# Mutating a minibinder against bacterial ribonuclease H

The target is bacterial ribonuclease H: MSELKQIQIYTDGSCLGNPGPGGYGVVMRYKQHTKELSGGFALTTNNRMELLAPIIALESLKEPCKIVLTSDSQYMRQGITQWIHGWKKKGWVTSNKTPVKNVDLWQRLDKATQQHQIDWRWVKGHAGHPENERCDTLAREAAEANPATVDQGYQASL

The starting minibinder is: MTEIIDAKGIIEGKEYDVQLVIDKKRYFTNAFVAIYENGEPALPPIEFLSGVKEYKKYFKDSILYREKRN

In silico complex, binder last:
């Protein structure tokens, strides 16, 4: 019986307008190793980049892990802690049968989390945490690089 | 800095319990309204992409009223 690898994941999203060019940043740590991920999108929202960052991080893992995942997104916090259980129970609609907004990313996040043991850590933005500051830099630089990638889910929602 | 304001909202003629969340980030303020009925998400959250300015317009046009705080 093997124990799960313990991974520390830090994430952030950024947008140069909202909507506007955006990006995500990820820092992943395992023992002494550090891995960084980022990507930019031509037209998206800050909330979509905040959701996408942990999705990309989790999807990059090749086996079940024990994860401490740190984020400063209140939108994601509210979804994870208050909304997602009800959405899943009702088939991804609200109790008034209205489709869930950003459902593409919420479903993808839910699927990405299923095989892992995740301890979500919610921090205040710009509190001086080095890994979160690095994620902010990665996300912002990706957004500023004049990205051409299309956020398909955002475009479809227009 | 995060501010959470509990209120009542009338949306398409129906009253809901709403929670306005104002989430100040480094470079902008993110704001959204969570909309509940009987403690469950009743409608999709309303995202104010332009932050504080947009939700103030929404209060005036969409008849969202604050409750007294407990």
């Amino acid at each position: 019986m093997s124990e799960l690898k313990q991974i520390q994941i830090y994430t952030d999203g950024s947008c140069l307008g909202n909507p506007g060019p955006g990006g995500y940043g990820v820092v992943m740590r395992y023992k002494q190793h550090t891995k960084e991920l980022s990507g930019g999108f031509a037209l998206t929202t800050n909330n979509r980049m905040e959701l996408l960052a942990p999705i990309i991080a989790l999807e990059s893992l090749k086996e079940p892990c024990k994860i401490v995942l740190t984020s400063d997104s209140q939108y994601m916090r509210q979804g994870i802690t208050q909304w997602i259980h009800g959405w899943k129970k009702k088939g991804w609609v609200t109790s008034n049968k209205t489709p869930v907004k950003n459902v593409d990313l919420w479903q993808r996040l839910d699927k990405a989390t299923q095989q892992h043991q995740i301890d979500w850590r919610w921090v205040k933005g710009h509190a001086g945490h080095p890994e979160n500051e690095r994620c902010d830099t990665l996300a912002r630089e990706a957004a500023e690089a004049n990205p051409a990638t299309v956020d398909q889910g955002y475009q479809a929602s227009l | 800095m995060t501010e959470i304001i509990d209120a009542k909202g009338i949306i398409e003629g129906k009253e809901y319990d709403v929670q306005l969340v104002i989430d100040k980030k480094r470079y902008f303020t993110n704001a959204f309204v969570a909309i509940y009925e009987n403690g469950e998400p009743a409608l999709p959250p309303i995202e104010f992409l332009s932050g504080v300015k947009e939700y103030k317009k929404y209060f005036k046009d969409s008849i969202l009223y604050r409750e007294k705080r407990n």

Every structure here is computed, and every effect on binding is a model's judgement of the predicted interface rather than a measurement.

1. D23T gives a predicted gain over the starting design. On the binder's second strand, Asp23 rests against target Gln74 and hydrogen-bonds to its backbone, whereas Thr23 makes no lasting contact. The binder shifts: its Tyr27 meets target Leu16 and its Phe28 meets target Cys15 and Gly17, while losses include the salt bridge from its Lys25 to target Asp72. The benefit probably comes from this repositioning. The mutant becomes the running best.

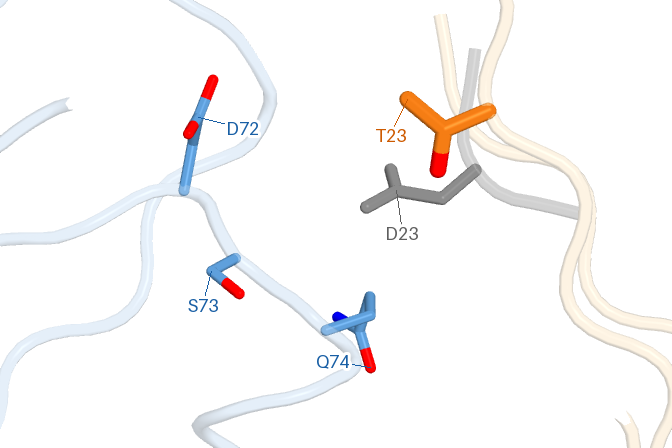
D23T beside target Asp72, Ser73 and Gln74, with the old side chain gray, the new one orange and target residues blue. Only one of the repeated predictions is pictured each time, with dashes for its possible hydrogen bonds; the description keeps to bonds found in a majority of the models.

2. With Y27N and P41I together, predicted binding is reduced. Both lie in binder loops. Tyr27 lies against target Leu16, which the smaller, polar asparagine only grazes, while Ile41 keeps proline's contact with target Trp83. Lost hydrophobic cover on Leu16 is a plausible cause, but the mutations are not tested separately. Neither is kept.

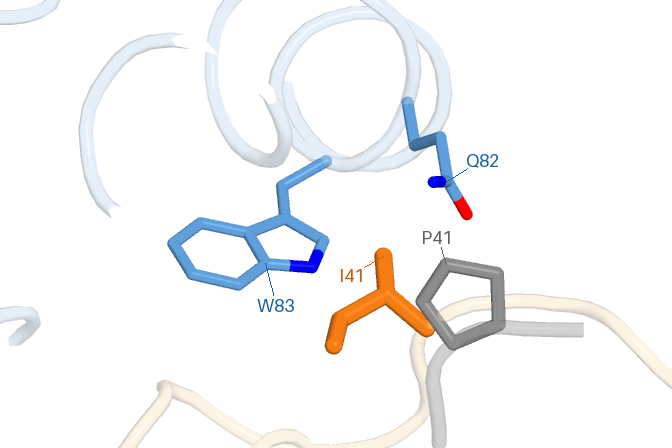
P41I next to target Gln82 and Trp83.

3. N30D with L49S brings a large predicted loss. Asn30, on the binder's third strand, hydrogen-bonds to target Asn18 and Asn47; aspartate bonds to target Asn46 instead. The binder's loop residue Leu49 covers target Asn18, Pro19 and Thr45, but serine reaches only Asn18. Removing an amide donor and shrinking a nonpolar side chain may both matter, and the pair is discarded.

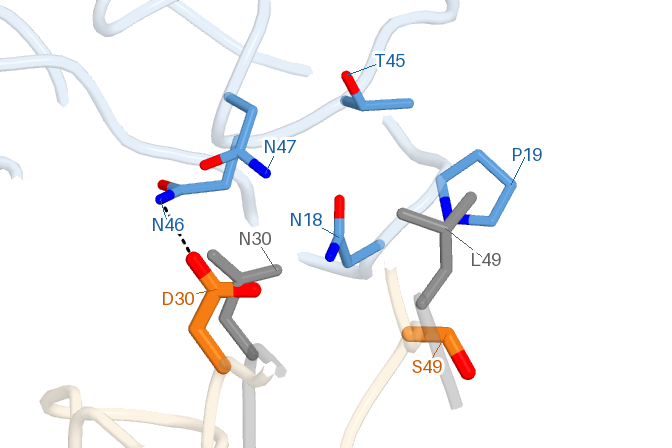
L49S and N30D among target Asn18, Pro19, Thr45, Asn46 and Asn47.

4. Given Q19E and L49I, the design is predicted to bind more weakly. Binder position 19, on the second strand, hydrogen-bonds to target Gln78 either way, though glutamate adds a charge. Ile49, branched closer to the backbone than leucine, retains target Asn18 and Pro19 but misses Thr45. Binder Tyr36 also lets go of target Gln82. Neither mutation can be blamed alone, and the running best stands.

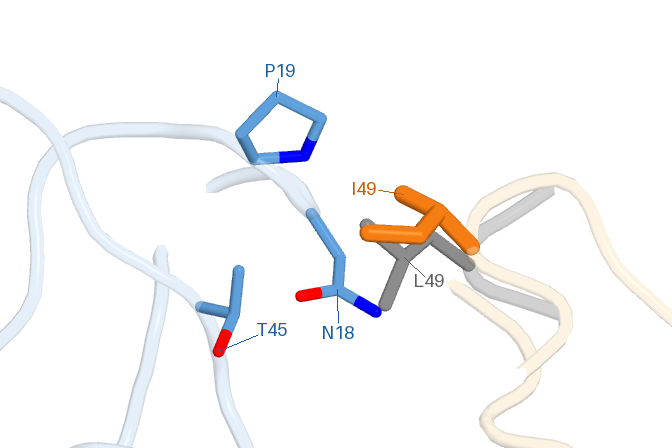
L49I with target Asn18, Pro19 and Thr45.

5. F32I makes the design far less likely to bind, by the model. From the binder's third strand, Phe32 nestles among target Gln74, Tyr75, Gln78 and Trp83, all in helices. With isoleucine, the model cannot place the binder reliably, so there are no new contacts to read. A broad, flat ring presumably fills this partly aromatic site better than a short branched chain. Phe32 stays.

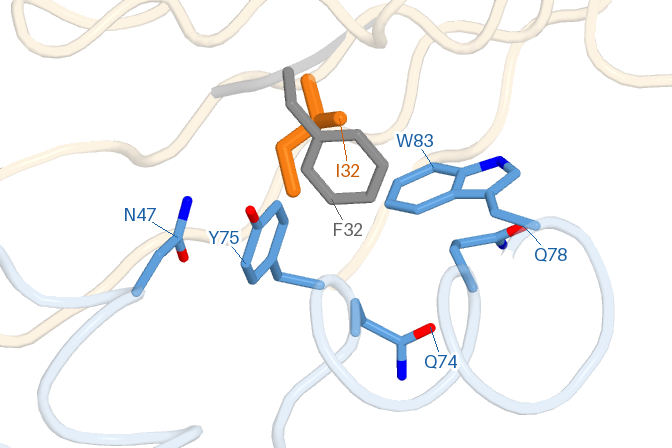
F32I amid target Asn47, Gln74, Tyr75, Gln78 and Trp83.

6. P45W sharply reduces predicted binding and is dropped. Pro45, in a binder loop, sits against target Trp83 and Trp87. Tryptophan keeps these partners and adds target Tyr75 and Trp106, while binder Asn30 loses its hydrogen bond to target Asn18. Wider contact is thus no guarantee of improvement; proline's compact ring and constrained backbone may suit this loop better.

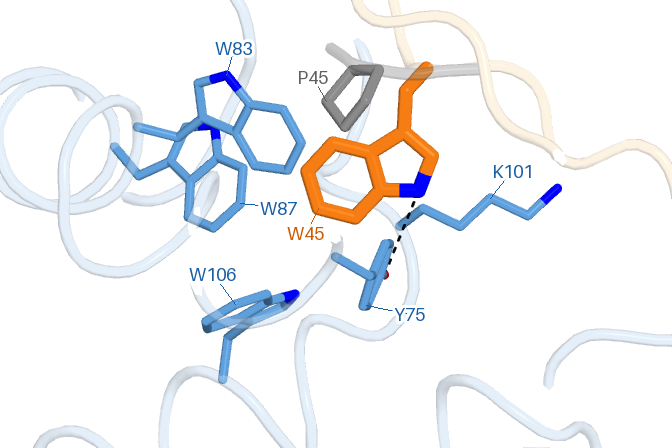
P45W with target Tyr75, Trp83, Trp87, Lys101 and Trp106.

7. Combining Y36K and P41W yields a predicted loss. Tyr36, on the binder's third strand, hydrogen-bonds to target Gln78 and Gln82, whereas flexible lysine finds no stable partner. In the following loop, Trp41 maintains contact with target Trp83 and forms its own hydrogen bond to Gln82. That may fail to replace the tyrosine's contribution, or the added bulk may itself be costly. Both mutations are left behind.

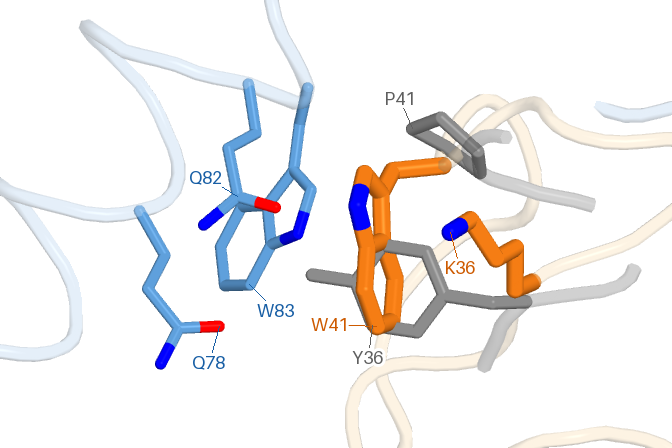
P41W and Y36K near target Gln78, Gln82 and Trp83.

8. The F32L mutant is predicted to bind much more weakly. As in step 5, removing the ring that lies among target Gln74, Tyr75, Gln78 and Trp83 leaves the binder's placement uncertain. Leucine and isoleucine are both hydrophobic, which suggests that this site also depends on size and shape. The running best is unchanged.

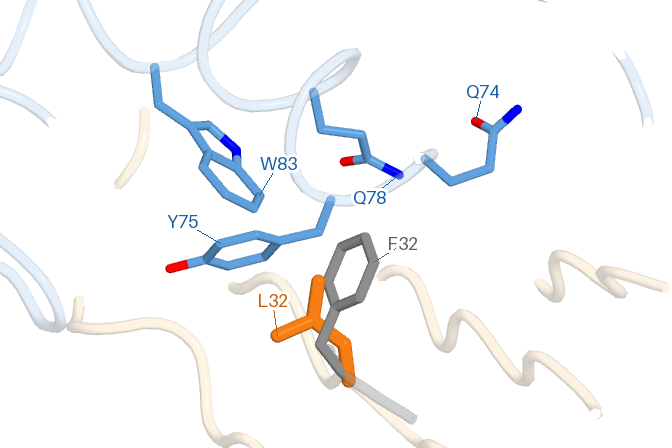
F32L surrounded by target Gln74, Tyr75, Gln78 and Trp83.

9. A34T lowers predicted binding. On the binder's third strand, alanine and threonine both touch target Trp83, but after the mutation nearby binder Tyr36 loses its hydrogen bond to target Gln78 and its packing against Gln82. The branched threonine may crowd a spot suited to a smaller side chain. It is not retained.

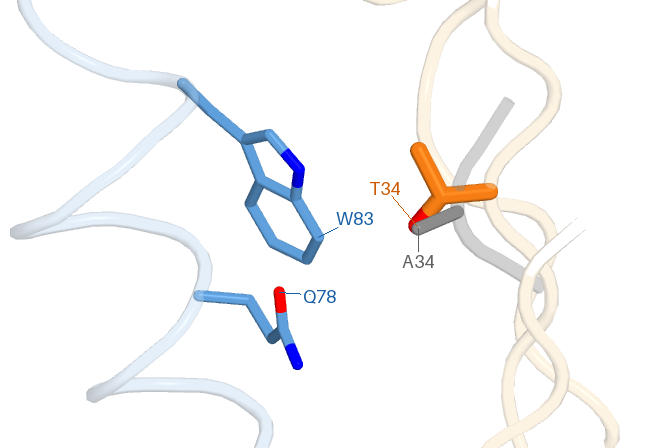
A34T beside target Gln78 and Trp83.

10. With S62G and R66V, the design is more likely to bind, by the model. Binder position 62 is in a loop and 66 on the sixth strand, and neither steadily touches the target before or after. Elsewhere, binder Ser50 gains a backbone-to-backbone hydrogen bond with target Asn18, and binder Val52 meets target Pro19. An indirect effect on the binder's shape is possible, but the contacts do not reveal how, or through which mutation. Both join D23T in the running best.

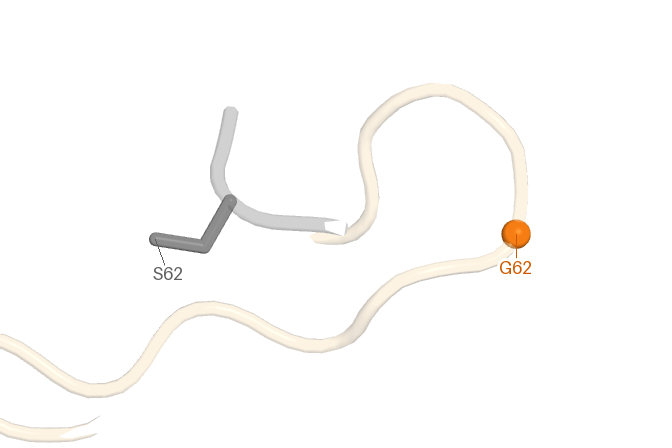
S62G, with the old binder laid onto the new pose and no target residue near enough to draw.

11. P44N leaves predicted binding essentially unchanged. In its binder loop, Pro44 touches target Thr94. Asparagine does too, and it also reaches target Val100 and Lys101 and hydrogen-bonds to the backbone of target Pro99 and Lys101. Perhaps a looser loop, or the cost of stripping water from an amide, offsets these additions. The running best keeps proline.

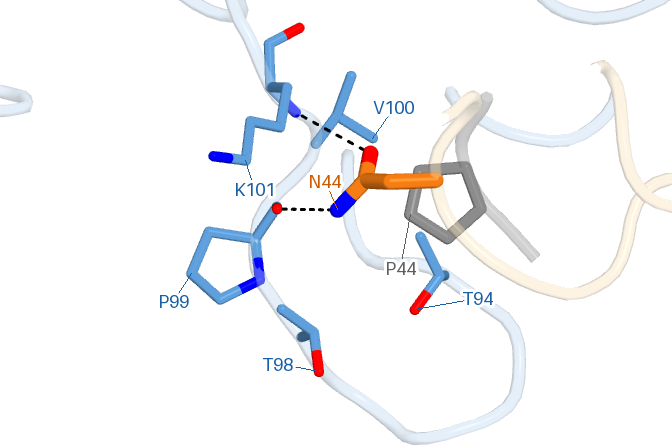
P44N alongside target Thr94, Thr98, Pro99, Val100 and Lys101.

12. P45A results in a predicted loss and is set aside. Alanine still touches target Trp83 but no longer reaches Trp87. Read with step 6, this shows a smaller and a larger residue both falling short, consistent with proline offering the size and rigidity that fit these tryptophans.

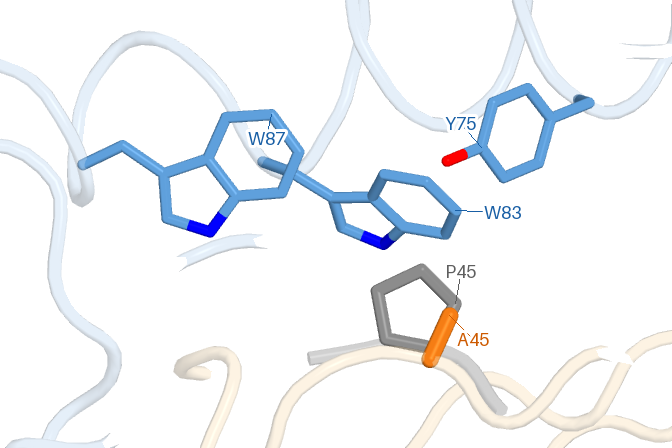
P45A near target Tyr75, Trp83 and Trp87.

13. F32L, now in the design carrying S62G and R66V, reduces predicted binding, though less severely than in step 8. This time contacts can be read: Leu32 holds target Tyr75 but gives up Gln74, Gln78 and Trp83. Binder Ala34, Pro45 and Glu47 also lose their packing against target Trp83, Trp87 and Tyr75, respectively. The phenylalanine ring appears to help seat its neighbours, and it remains.

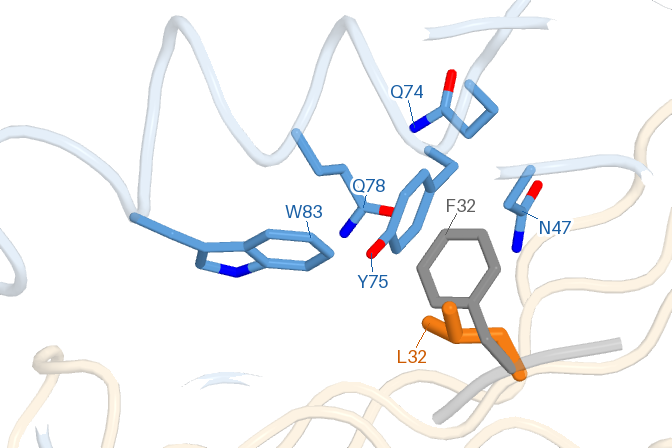
F32L with target Asn47, Gln74, Tyr75, Gln78 and Trp83.

14. After L49D, the design is less likely to bind, by the model. Binder Leu49 here lies against target Asn18 and Thr45. Aspartate keeps only Asn18, and binder Val52 parts from target Pro19. Serine, isoleucine and aspartate all miss Thr45, so leucine's particular nonpolar reach seems useful. Leucine is retained.

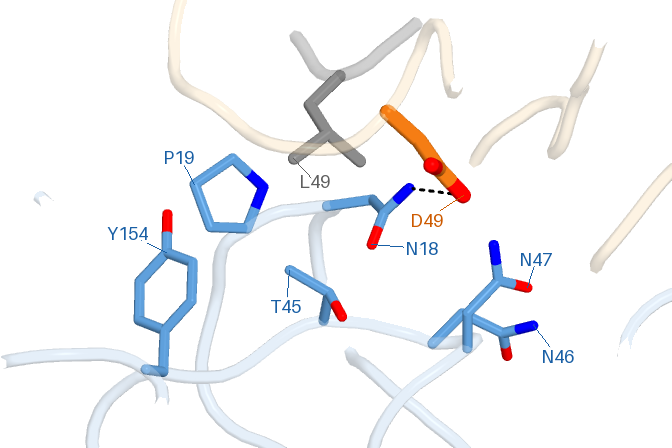
L49D among target Asn18, Pro19, Thr45, Asn46, Asn47 and Tyr154.

15. E47S is predicted to weaken binding. Glu47, on the binder's fourth strand, hydrogen-bonds to target Asn47 and Asn102 and leans on target Tyr75. Serine merely brushes Asn47 and Tyr75, and is probably too short to bridge the target's amides as a carboxylate on a longer chain can. The mutation is not carried forward.

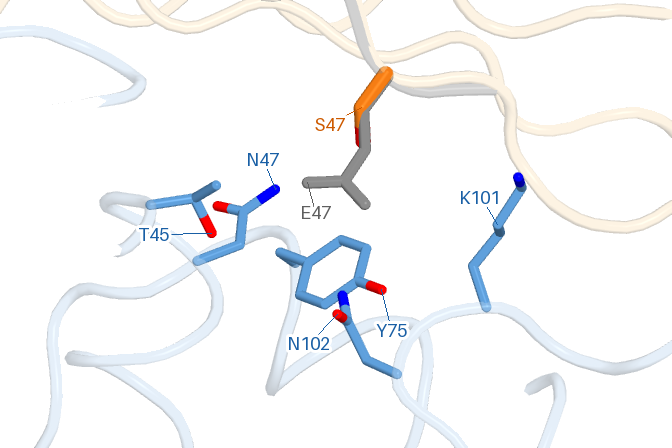
E47S with target Thr45, Asn47, Tyr75, Lys101 and Asn102.

16. With A34S, the design is predicted to bind more tightly. Serine preserves alanine's contact with target Trp83 and adds a hydrogen bond to target Gln78. Threonine in step 9 also has a hydroxyl, so the advantage probably lies in supplying one without the extra methyl group. A34S enters the running best.

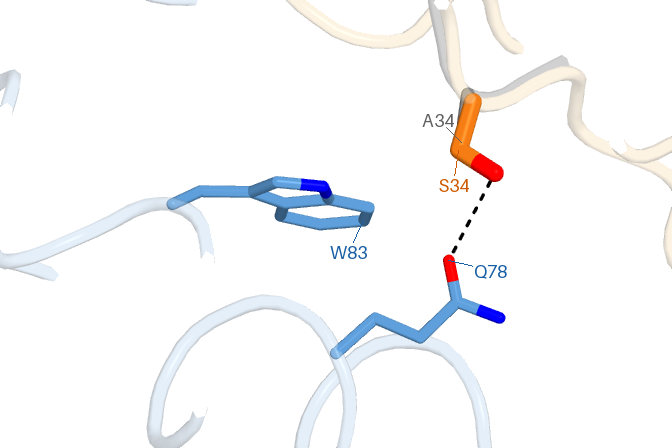
A34S beside target Gln78 and Trp83.

The best design overall carries D23T, A34S, S62G and R66V. It shows a large predicted gain over the start, and its interface is modelled with confidence.

Its sequence is: MTEIIDAKGIIEGKEYDVQLVITKKRYFTNAFVSIYENGEPALPPIEFLSGVKEYKKYFKDGILYVEKRN

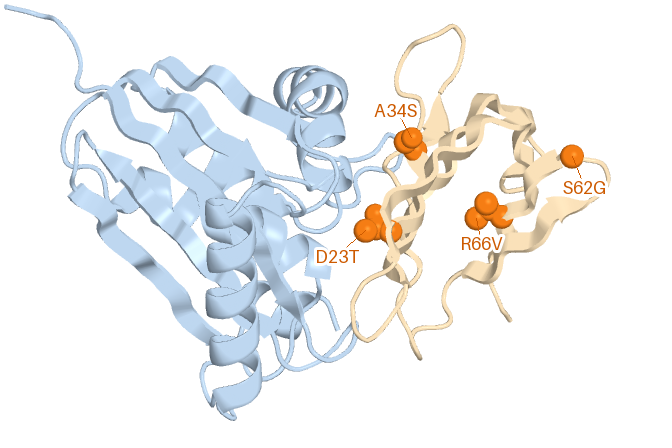
The whole final complex, with the target pale blue, the binder pale orange and the side chains that differ from the start as orange spheres.

For this target, the predictions favor an aromatic ring at binder position 32, set among target Gln74, Tyr75, Gln78 and Trp83. Around that phenylalanine, they favor a small hydroxyl side chain at 34 for target Gln78, proline at 45 against target Trp83 and Trp87, and a long hydrogen-bond acceptor, glutamate, at 47 for target Asn47 and Asn102. Leucine is preferred at 49, spanning target Asn18 and Thr45. Binder Tyr27, Asn30 and Tyr36 also look worth keeping, the first for packing and the others for hydrogen bonds, although each is changed only alongside another mutation.

Positions without steady contact also count in the predictions. Threonine is favored over aspartate at 23, in a pose that lays binder Tyr27 and Phe28 along the target stretch from Cys15 to Gly17, and Gly62 and Val66 are favored as a pair. The predictions argue against leucine or isoleucine at 32, branching at 34, tryptophan or alanine at 45, and short polar side chains at 47 or 49. Side chains that fit their site fare better in the model than those that simply touch more of the target.